The starting design is a nanobody of 117 residues, modelled against a thioredoxin-like protein from Neocallimastigaceae. All structures and binding effects described here come from computation, and none has been measured in a laboratory.

Target: MADNTDNQEVLVTLYYSSVSGSYNIKQDQKELENIFYQFKIPYKSVDISLDENSNVKKTLHRENGRLVIPQVFVRDEYKASAEDIRVAIEEANLYGFLGVPEYTIIKSMSSAPGTNLSDLAQ

Starting nanobody: DVQLVESGGGVVQPGGSLRLSCVASGYLSNYALIGWYRQAPGKEREKVAHILGRDSINYADSAKGRFTISRDESKNTVYLQMNSLRPEDTAAYYCRAVKRYSGSNYWGQGTLVTVSS

Folding the sequences together gives this model.
């Protein structure tokens, strides 16, 4: 199956709400998913609006008593709001900010004898 | 190595228009983000606009409604159409690209835009 991706440990968890009525929250959630996709950062998604996640919801980060939605955990610890991620992108250090390894893909390539990571950087 | 080449800067009167171009080496799909930034004399560099992936666009407040960022995959080029230019838009404009996979940032050499009567 995807055995070649076994070294891509999923360190990032995105906590989101599928039932939020807030336009800003919906936009933040969509933006974070797109960022993780475009930067090839593996992540899990957890919908905090579901009953099965009510215990996890109790452990999430709050500011001024309000649940921060969406929020990002790395290695099971709170790391960032959507705004923190935007700042990290502008500071040109998203991988360093999150503390996650840079994503590396090994592709099937016929362009050179032996494929290595330096040959895949384009 | 990544190379970004900006062009299209110049001197225009207030209310005028310019289109900046940034030609990127390789394919645009190699980049997670490409955008335009500017630095006026004595000021810090600031975002003007970026495209995340193919079509997720974000504008700085100062650019909204006046500037349009776009891309042409066949020419590996990202454009900034600047309309209704004002003296405060005077700056060196830089193309920035963030490569997928490595996350490395690359900047072009800049192109100067001067808005004055």
């Amino acid at each position: 199956m995807a055995d070649n991706t076994d070294n891509q440990e999923v360190l990032v968890t995105l906590y989101y709400s599928s039932v939020s009525g807030s336009y800003n929250i919906k936009q933040d959630q969509k933006e974070l998913e797109n960022i993780f996709y475009q930067f090839k950062i593996p992540y899990k998604s957890v919908d905090i609006s579901l009953d099965e996640n009510s215990n996890v919801k109790k452990t999430l980060h709050r500011e001024n008593g309000r649940l921060v939605i969406p929020q990002v955990f790395v290695r099971d610890e709170y790391k960032a709001s959507a705004e923190d991620i935007r700042v990290a992108i502008e500071e040109a250090n998203l991988y360093g900010f999150l503390g996650v390894p840079e994503y590396t893909i090994i592709k099937s390539m016929s362009s050179a004898p032996g494929t290595n990571l330096s040959d895949l950087a384009q | 190595d990544v190379q970004l080449v900006e062009s299209g800067g110049g001197v225009v009167q207030p209310g005028g228009s310019l289109r900046l171009s940034c030609v990127a080496s390789g394919y645009l799909s190699n980049y997670a983000l490409i955008g335009w930034y500017r630095q006026a004399p004595g000021k810090e560099r600031e975002k003007v606009a970026h495209i995340l992936g193919r079509d997720s666009i974000n504008y700085a407040d100062s650019a909204k409604g006046r500037f349009t960022i776009s891309r042409d995959e066949s020419k590996n080029t990202v454009y900034l159409q600047m309309n209704s230019l004002r003296p405060e838009d005077t700056a060196a404009y830089y193309c920035r690209a963030v490569k997928r996979y490595s996350g490395s940032n690359y900047w072009g050499q800049g192109t100067l835009v001067t808005v004055s009567s």

Numbering runs sequentially along each chain, without an antibody scheme. The nanobody covers two helical stretches of the target. At the first, Ala32 of its CDR1 loop and Leu52 of CDR2 lie against target Gln38 and Phe39, while binder Ser56 hydrogen-bonds to Asn34. At the second, framework residues Tyr37 and Lys47 engage target Glu90. CDR3 spans both: its Val98 meets Phe39, Arg100 bonds to Gln38, and Arg96 and Asn105 bond to the backbone of Ile89 and Ala92, respectively.

Every substitution is in the nanobody. Each variant is built from and compared with the reference, the best design so far.

## Variant 1

Q: What does Tyr101→Arg + Asn105→Ser do in CDR3?

A: Predicted binding is reduced, and the complex cannot be modelled reliably. Tyr101 lies against target Lys40 and Ile105 in the reference, so arginine may bring unwelcome positive charge near the lysine. The shorter serine may also miss the bond Asn105 makes to target Ala92.

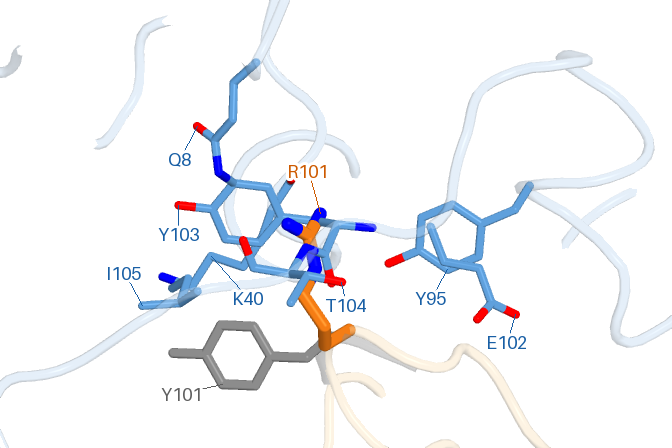
Tyr101→Arg overlaid on the reference pose near target Lys40 and Ile105, with the old side chain gray, the new one orange and target residues blue. Only one of the repeated predictions is pictured each time, with dashes for its possible hydrogen bonds; the description keeps to bonds found in a majority of the models.

## Variant 2

Q: How does Gly53→Gln + Lys99→His fare?

A: It reduces predicted binding and leaves the placement uncertain. Gly53 in CDR2 only grazes target Gln38, while Lys99 in CDR3 bonds to the backbone of target Gln122. Glutamine may crowd the loop, or histidine may lack lysine's reach.

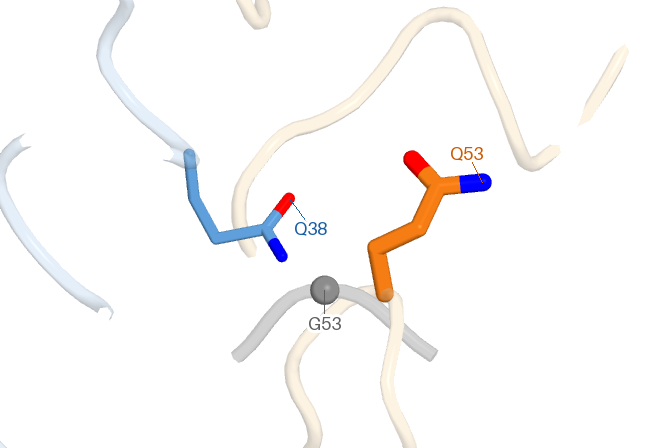
Gly53→Gln overlaid on the reference pose beside target Gln38.

## Variant 3

Q: What follows from Ala32→Pro + Ile34→Met?

A: Predicted binding is improved, and this becomes the reference. Pro32 meets target Gln38 and Phe39 as alanine did, and neither residue at binder position 34 makes lasting contact.

The differences appear in CDR3. Arg96 gains a hydrogen bond to the backbone of target Glu90, Arg100 settles against Phe39, and the backbone of Tyr101 bonds to Tyr95, although Asn105 loses its bond to Ala92. Proline may stiffen CDR1, or methionine may adjust the nanobody's internal packing; their contributions cannot be separated.

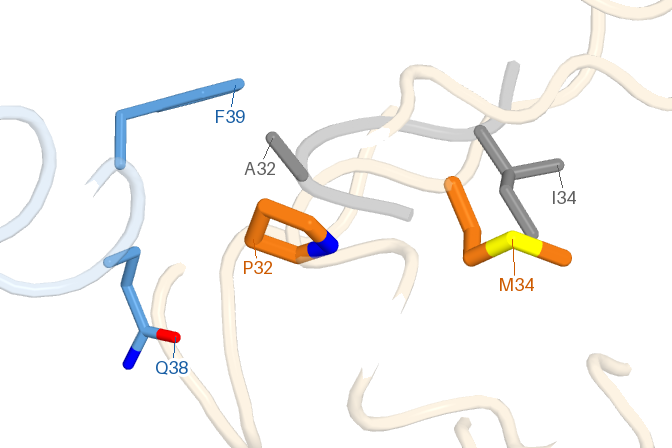
Ala32→Pro + Ile34→Met, with target Gln38 and Phe39.

## Variant 4

Q: What happens with Leu52→Ile + Val98→Phe?

A: Predicted binding is reduced. Ile52 keeps target Ile35 and Gln38, reaches Ile89 and bonds through its backbone to Asn34. Phe98 adds target Ala92 and Tyr95 to its Phe39 contact. But the nanobody shifts, pulling its Arg100 off Phe39 and its Tyr101 away from Lys40 and the Tyr95 bond. The local gains apparently cost more elsewhere.

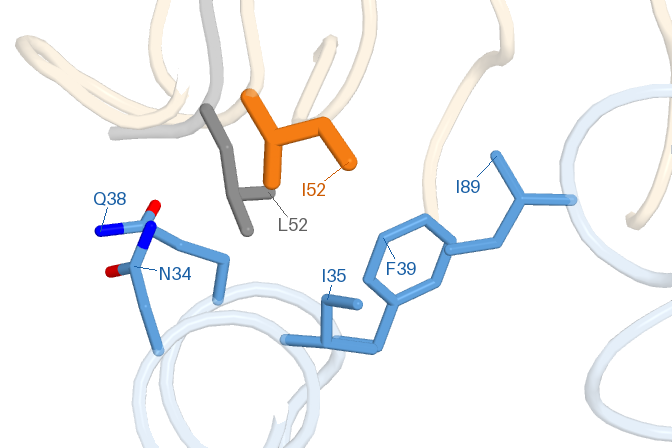
Leu52→Ile among target Asn34, Ile35, Gln38, Phe39 and Ile89.

## Variant 5

Q: And Leu52→Ser + Gly103→Leu?

A: Predicted binding is sharply reduced, with no dependable model of the complex. Leu52 covers target Asn34, Ile35 and Gln38, a surface that small, polar serine probably leaves exposed. Leucine at 103 adds bulk to CDR3 where glycine just brushes target Ala92 and Tyr95.

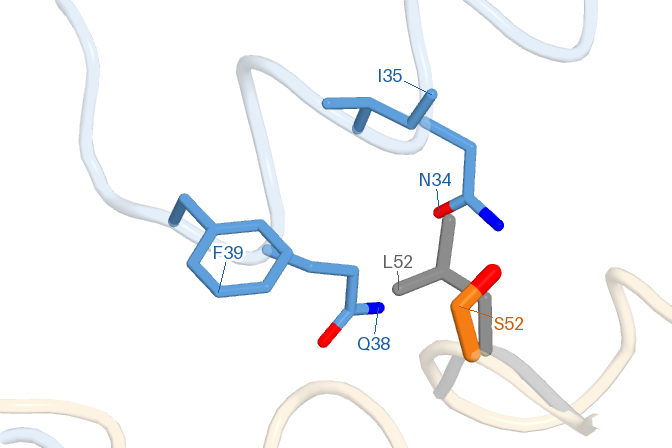
Leu52→Ser overlaid on the reference pose near target Asn34, Ile35 and Gln38.

## Variant 6

Q: Where does Gly53→Tyr + Arg96→Met lead?

A: To greatly reduced predicted binding and an unresolved pose. Arg96 bonds to the backbone of target Ile89 and Glu90 and forms a salt bridge with Glu90. Methionine offers neither the hydrogen-bond donors nor the charge. A large ring replacing Gly53 could also be responsible.

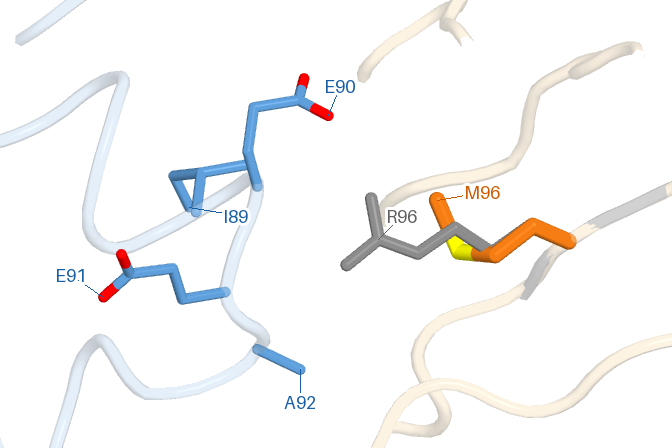
Arg96→Met overlaid on the reference pose beside target Ile89 and Glu90.

## Variant 7

Q: What is the effect of Gly53→Asn + Ser102→Asn?

A: Predicted binding is reduced by a wide margin, and no trustworthy pose emerges. Gly53 and Ser102 only skim target Gln38 and Tyr95, respectively, so lost contacts explain little. One possibility is that CDR2 needs a backbone conformation that glycine adopts most easily.

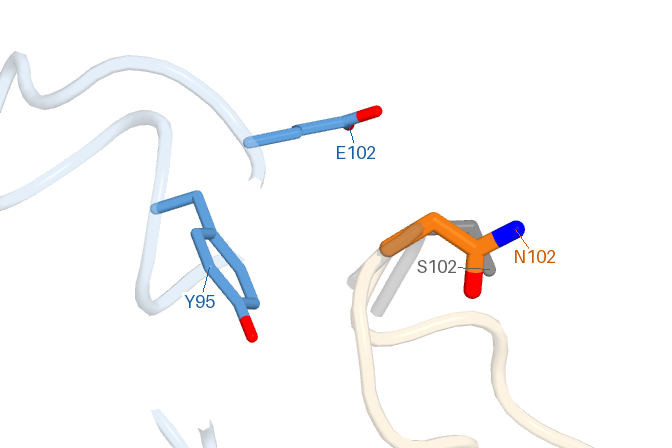
Ser102→Asn with target Tyr95 and Glu102.

## Variant 8

Q: How does Ser56→Arg + Tyr101→Phe compare?

A: Its predicted binding is reduced, and its position on the target is unclear. Ser56 bonds to target Asn34, a close approach that long arginine may not reproduce. Tyr101 now rests against target Lys40 and Ile106; phenylalanine retains the ring but drops the hydroxyl, whose importance is not isolated here.

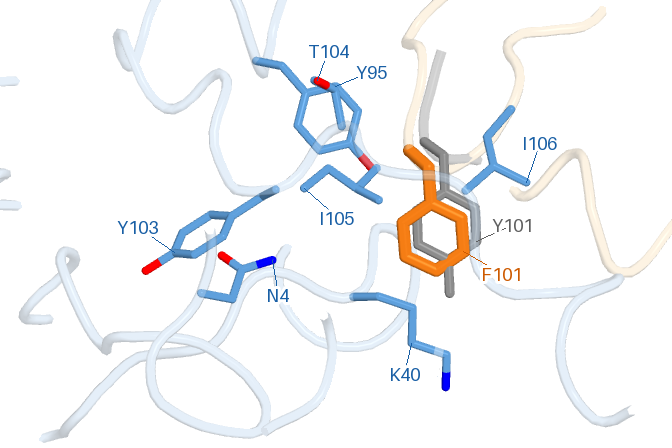
Tyr101→Phe near target Lys40, Tyr95 and Ile106.

## Variant 9

Q: What comes of Pro32→Thr + Tyr101→Glu?

A: Predicted binding is heavily reduced, without a reliable pose. Threonine replaces the rigid ring beside target Phe39 with a polar, branched group. Glutamate might seem to suit target Lys40, but it gives up the aromatic surface that also meets Ile106.

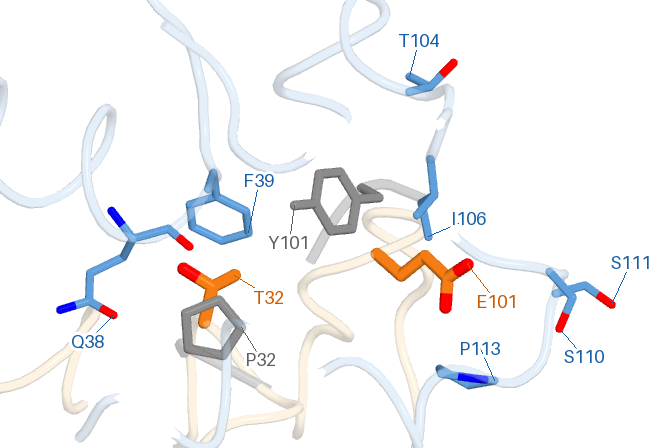
Pro32→Thr + Tyr101→Glu overlaid on the reference pose, with target Gln38, Phe39 and Ile106.

## Variant 10

Q: What about Pro32→Tyr + Tyr101→Leu?

A: The pair greatly reduces predicted binding, and the model gives no firm placement. Tyrosine may be too large for proline's place against target Gln38 and Phe39. Leucine keeps position 101 hydrophobic but lacks the flat ring that lies along target Lys40 and Ile106.

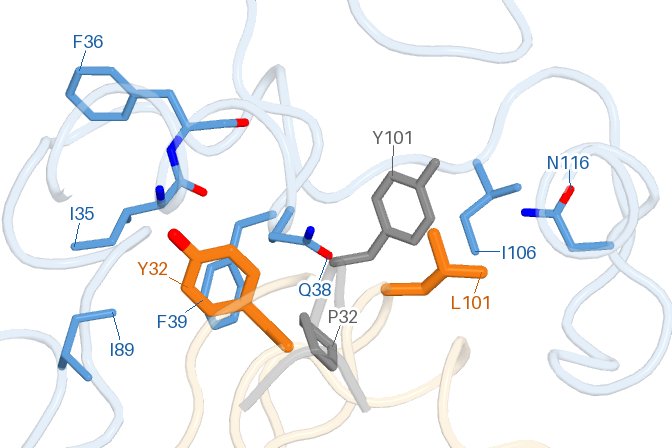
Pro32→Tyr + Tyr101→Leu overlaid on the reference pose, with target Gln38, Phe39 and Ile106.

## Variant 11

Q: What does Asn105→Gln do by itself?

A: It improves predicted binding and is carried forward in the reference. Both residues rest against target Ala92, so the contacts do not explain the gain. Glutamine keeps the amide and adds a methylene group, which may let it sit more comfortably there.

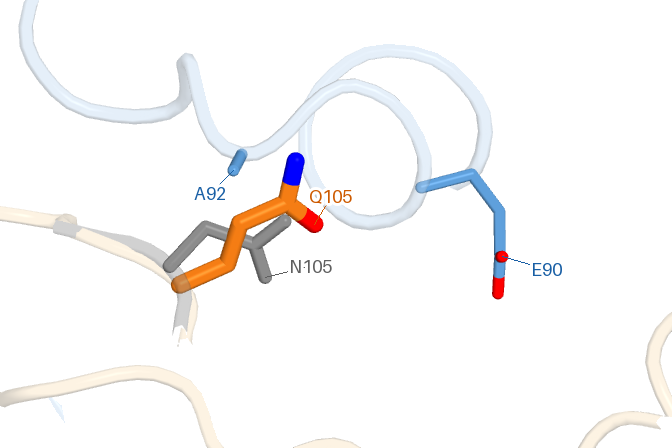
Asn105→Gln beside target Glu90 and Ala92.

## Variant 12

Q: How does the design respond to Asn30→Phe + Leu52→Lys?

A: Predicted binding is strongly reduced, and the pose is indeterminate. Asn30 in CDR1 has no persistent target contact to lose here. Lysine, however, would put a charge where Leu52 covers hydrophobic target Ile35, a plausible penalty, though the new phenylalanine may contribute.

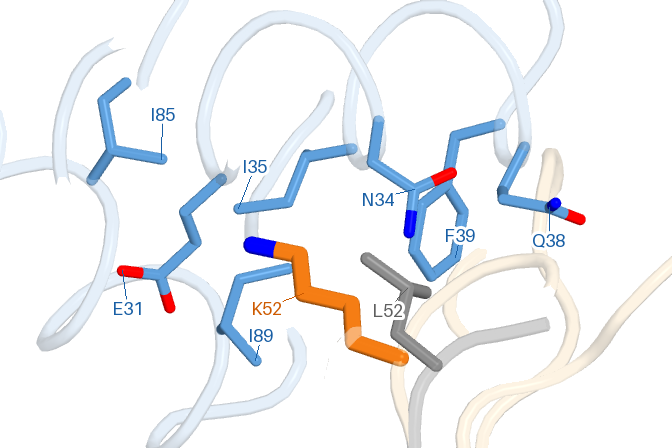
Leu52→Lys overlaid on the reference pose near target Asn34, Ile35 and Gln38.

## Variant 13

Q: What results from Arg96→Tyr + Tyr101→His?

A: A large reduction in predicted binding, with no credible placement. Tyrosine is unlikely to reproduce the bonds from Arg96 to the backbone of target Ile89 and Glu90. Histidine offers a smaller, more polar ring for target Lys40 and Ile106.

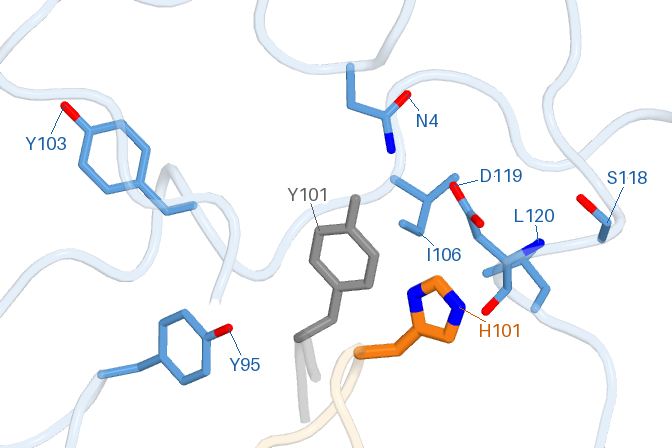
Tyr101→His overlaid on the reference pose near target Tyr95, Tyr103 and Ile106.

## Variant 14

Q: How does Pro32→Leu + Ser56→Thr turn out?

A: Predicted binding is much reduced, and the binding mode is uncertain. Leucine is nonpolar like proline, but bulkier and more flexible beside target Gln38 and Phe39. Threonine keeps a hydroxyl for target Asn34, though its methyl group could disturb the geometry.

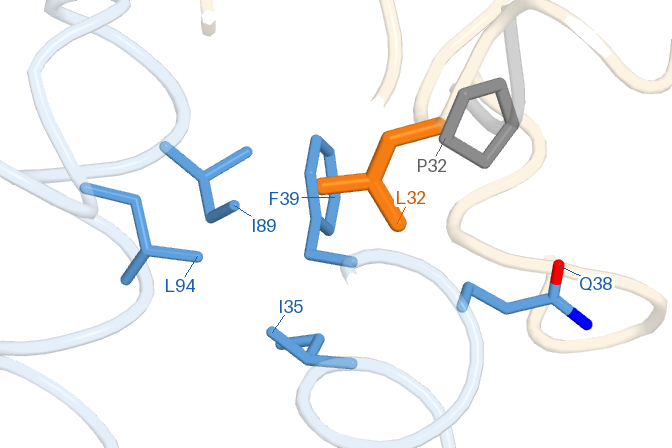
Pro32→Leu overlaid on the reference pose near target Ile35, Gln38 and Phe39.

## Variant 15

Q: What happens when Leu52→Ser + Tyr101→Phe are combined?

A: Predicted binding is steeply reduced, again without a dependable pose. Serine probably uncovers target Ile35, while phenylalanine removes the hydroxyl from the ring beside Lys40. Both substitutions have appeared in other unfavorable pairs, but neither has been tested alone.

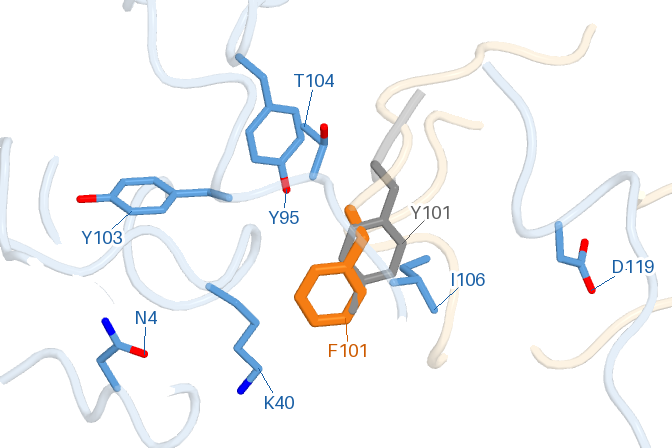
Tyr101→Phe with target Lys40, Tyr95, Thr104 and Ile106.

## Variant 16

Q: What does Gly53→Ser + Arg96→Leu bring?

A: Markedly reduced predicted binding, and a complex that cannot be placed with confidence. Leucine's side chain cannot donate hydrogen bonds to the backbone of target Ile89 and Glu90. Serine is a small addition near target Gln38, but its effect is entangled with the loss of arginine.

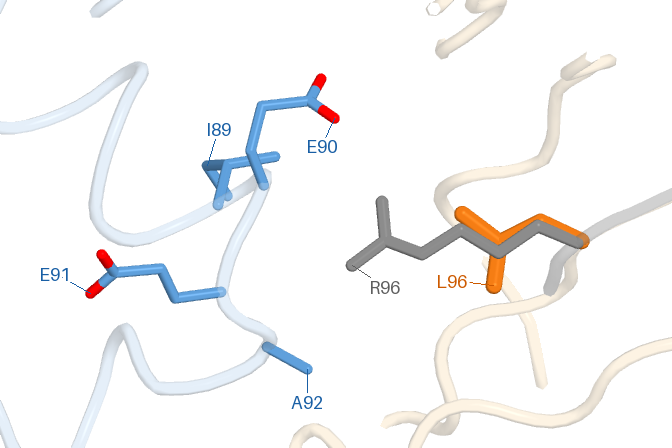
Arg96→Leu overlaid on the reference pose beside target Ile89 and Glu90.

## Variant 17

Q: What does Pro32→Ser do alone?

A: Predicted binding is greatly reduced, and the pose becomes unreliable. This substitution isolates position 32. Serine is small, so crowding is an unlikely cause. Proline's rigidity and compact nonpolar surface against target Gln38 and Phe39 probably matter, which also fits the threonine, tyrosine and leucine variants.

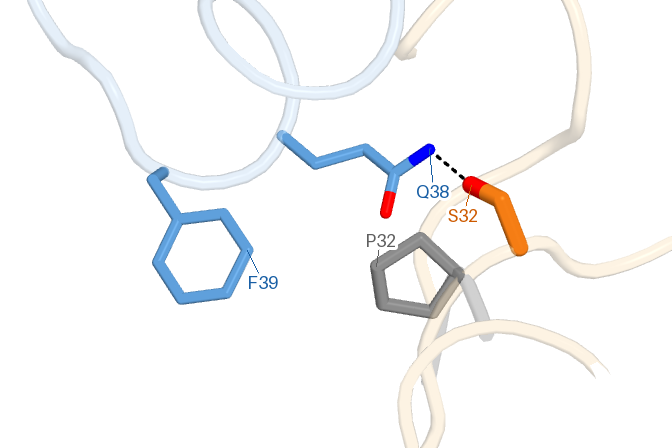
Pro32→Ser beside target Gln38 and Phe39.

## Variant 18

Q: How does Asn58→Thr + Ser102→Thr fare?

A: Predicted binding is improved, and both substitutions enter the reference. Position 58 in CDR2 makes no lasting target contact before or after, and Thr102 grazes target Tyr95 as serine did. The contacts offer no explanation, although branched threonine might steady either loop.

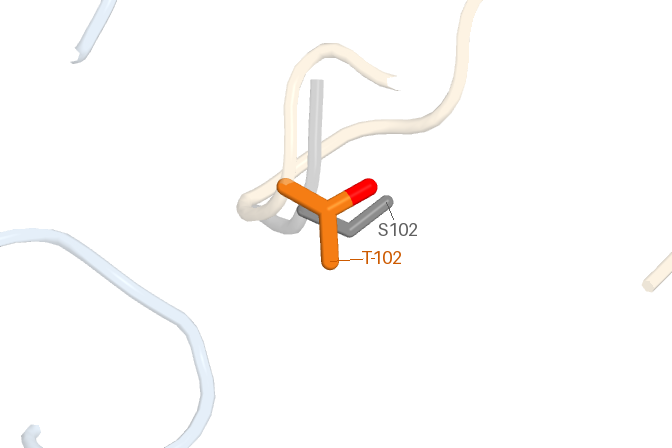
Ser102→Thr, with no target residue close enough to be drawn.

## What the target wants

The best design is variant 18, carrying Ala32→Pro + Ile34→Met + Asn58→Thr + Ser102→Thr + Asn105→Gln. Its predicted binding is greatly improved over the start, though the modelled interface has only moderate confidence.

Final nanobody: DVQLVESGGGVVQPGGSLRLSCVASGYLSNYPLMGWYRQAPGKEREKVAHILGRDSITYADSAKGRFTISRDESKNTVYLQMNSLRPEDTAAYYCRAVKRYTGSQYWGQGTLVTVSS

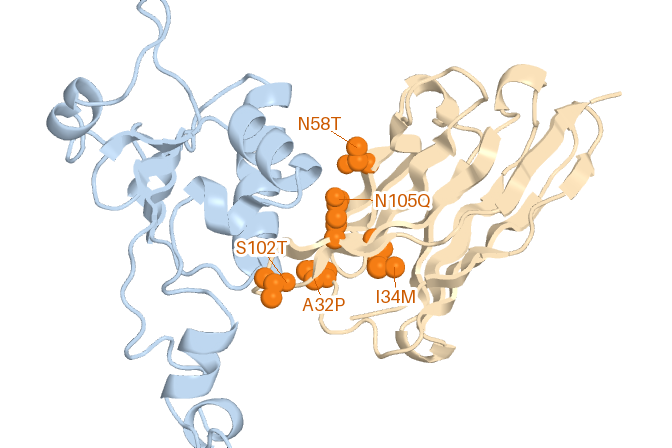
The final complex, with the target pale blue, the nanobody pale orange and side chains that differ from the start as orange spheres.

Around target Ile35, Gln38 and Phe39, the predictions favor modestly sized nonpolar side chains: binder Pro32, Leu52 and Val98, with the hydroxyl of Ser56 bonding to nearby Asn34. Around target Ile89 and Glu90, they favor positive charge and hydrogen-bond donors, supplied by binder Arg96, Lys47 and Tyr37.

In CDR3, the favored arrangement has Arg100 bonding to the backbone of target Gln38 and lying across Phe39 and Lys40. Tyr101 meets target Lys40 and Thr104 and bonds through its backbone to Tyr95, while Gln105 rests against Ala92.

The predictions argue against replacing Pro32, putting polar or charged groups at 52, removing Arg96, or exchanging Gly53 or Tyr101. Only the first of these warnings rests on a lone substitution; the others come from pairs. Extra local contacts that displace CDR3 also appear unhelpful, and the favored changes are modest ones that preserve the main contacts.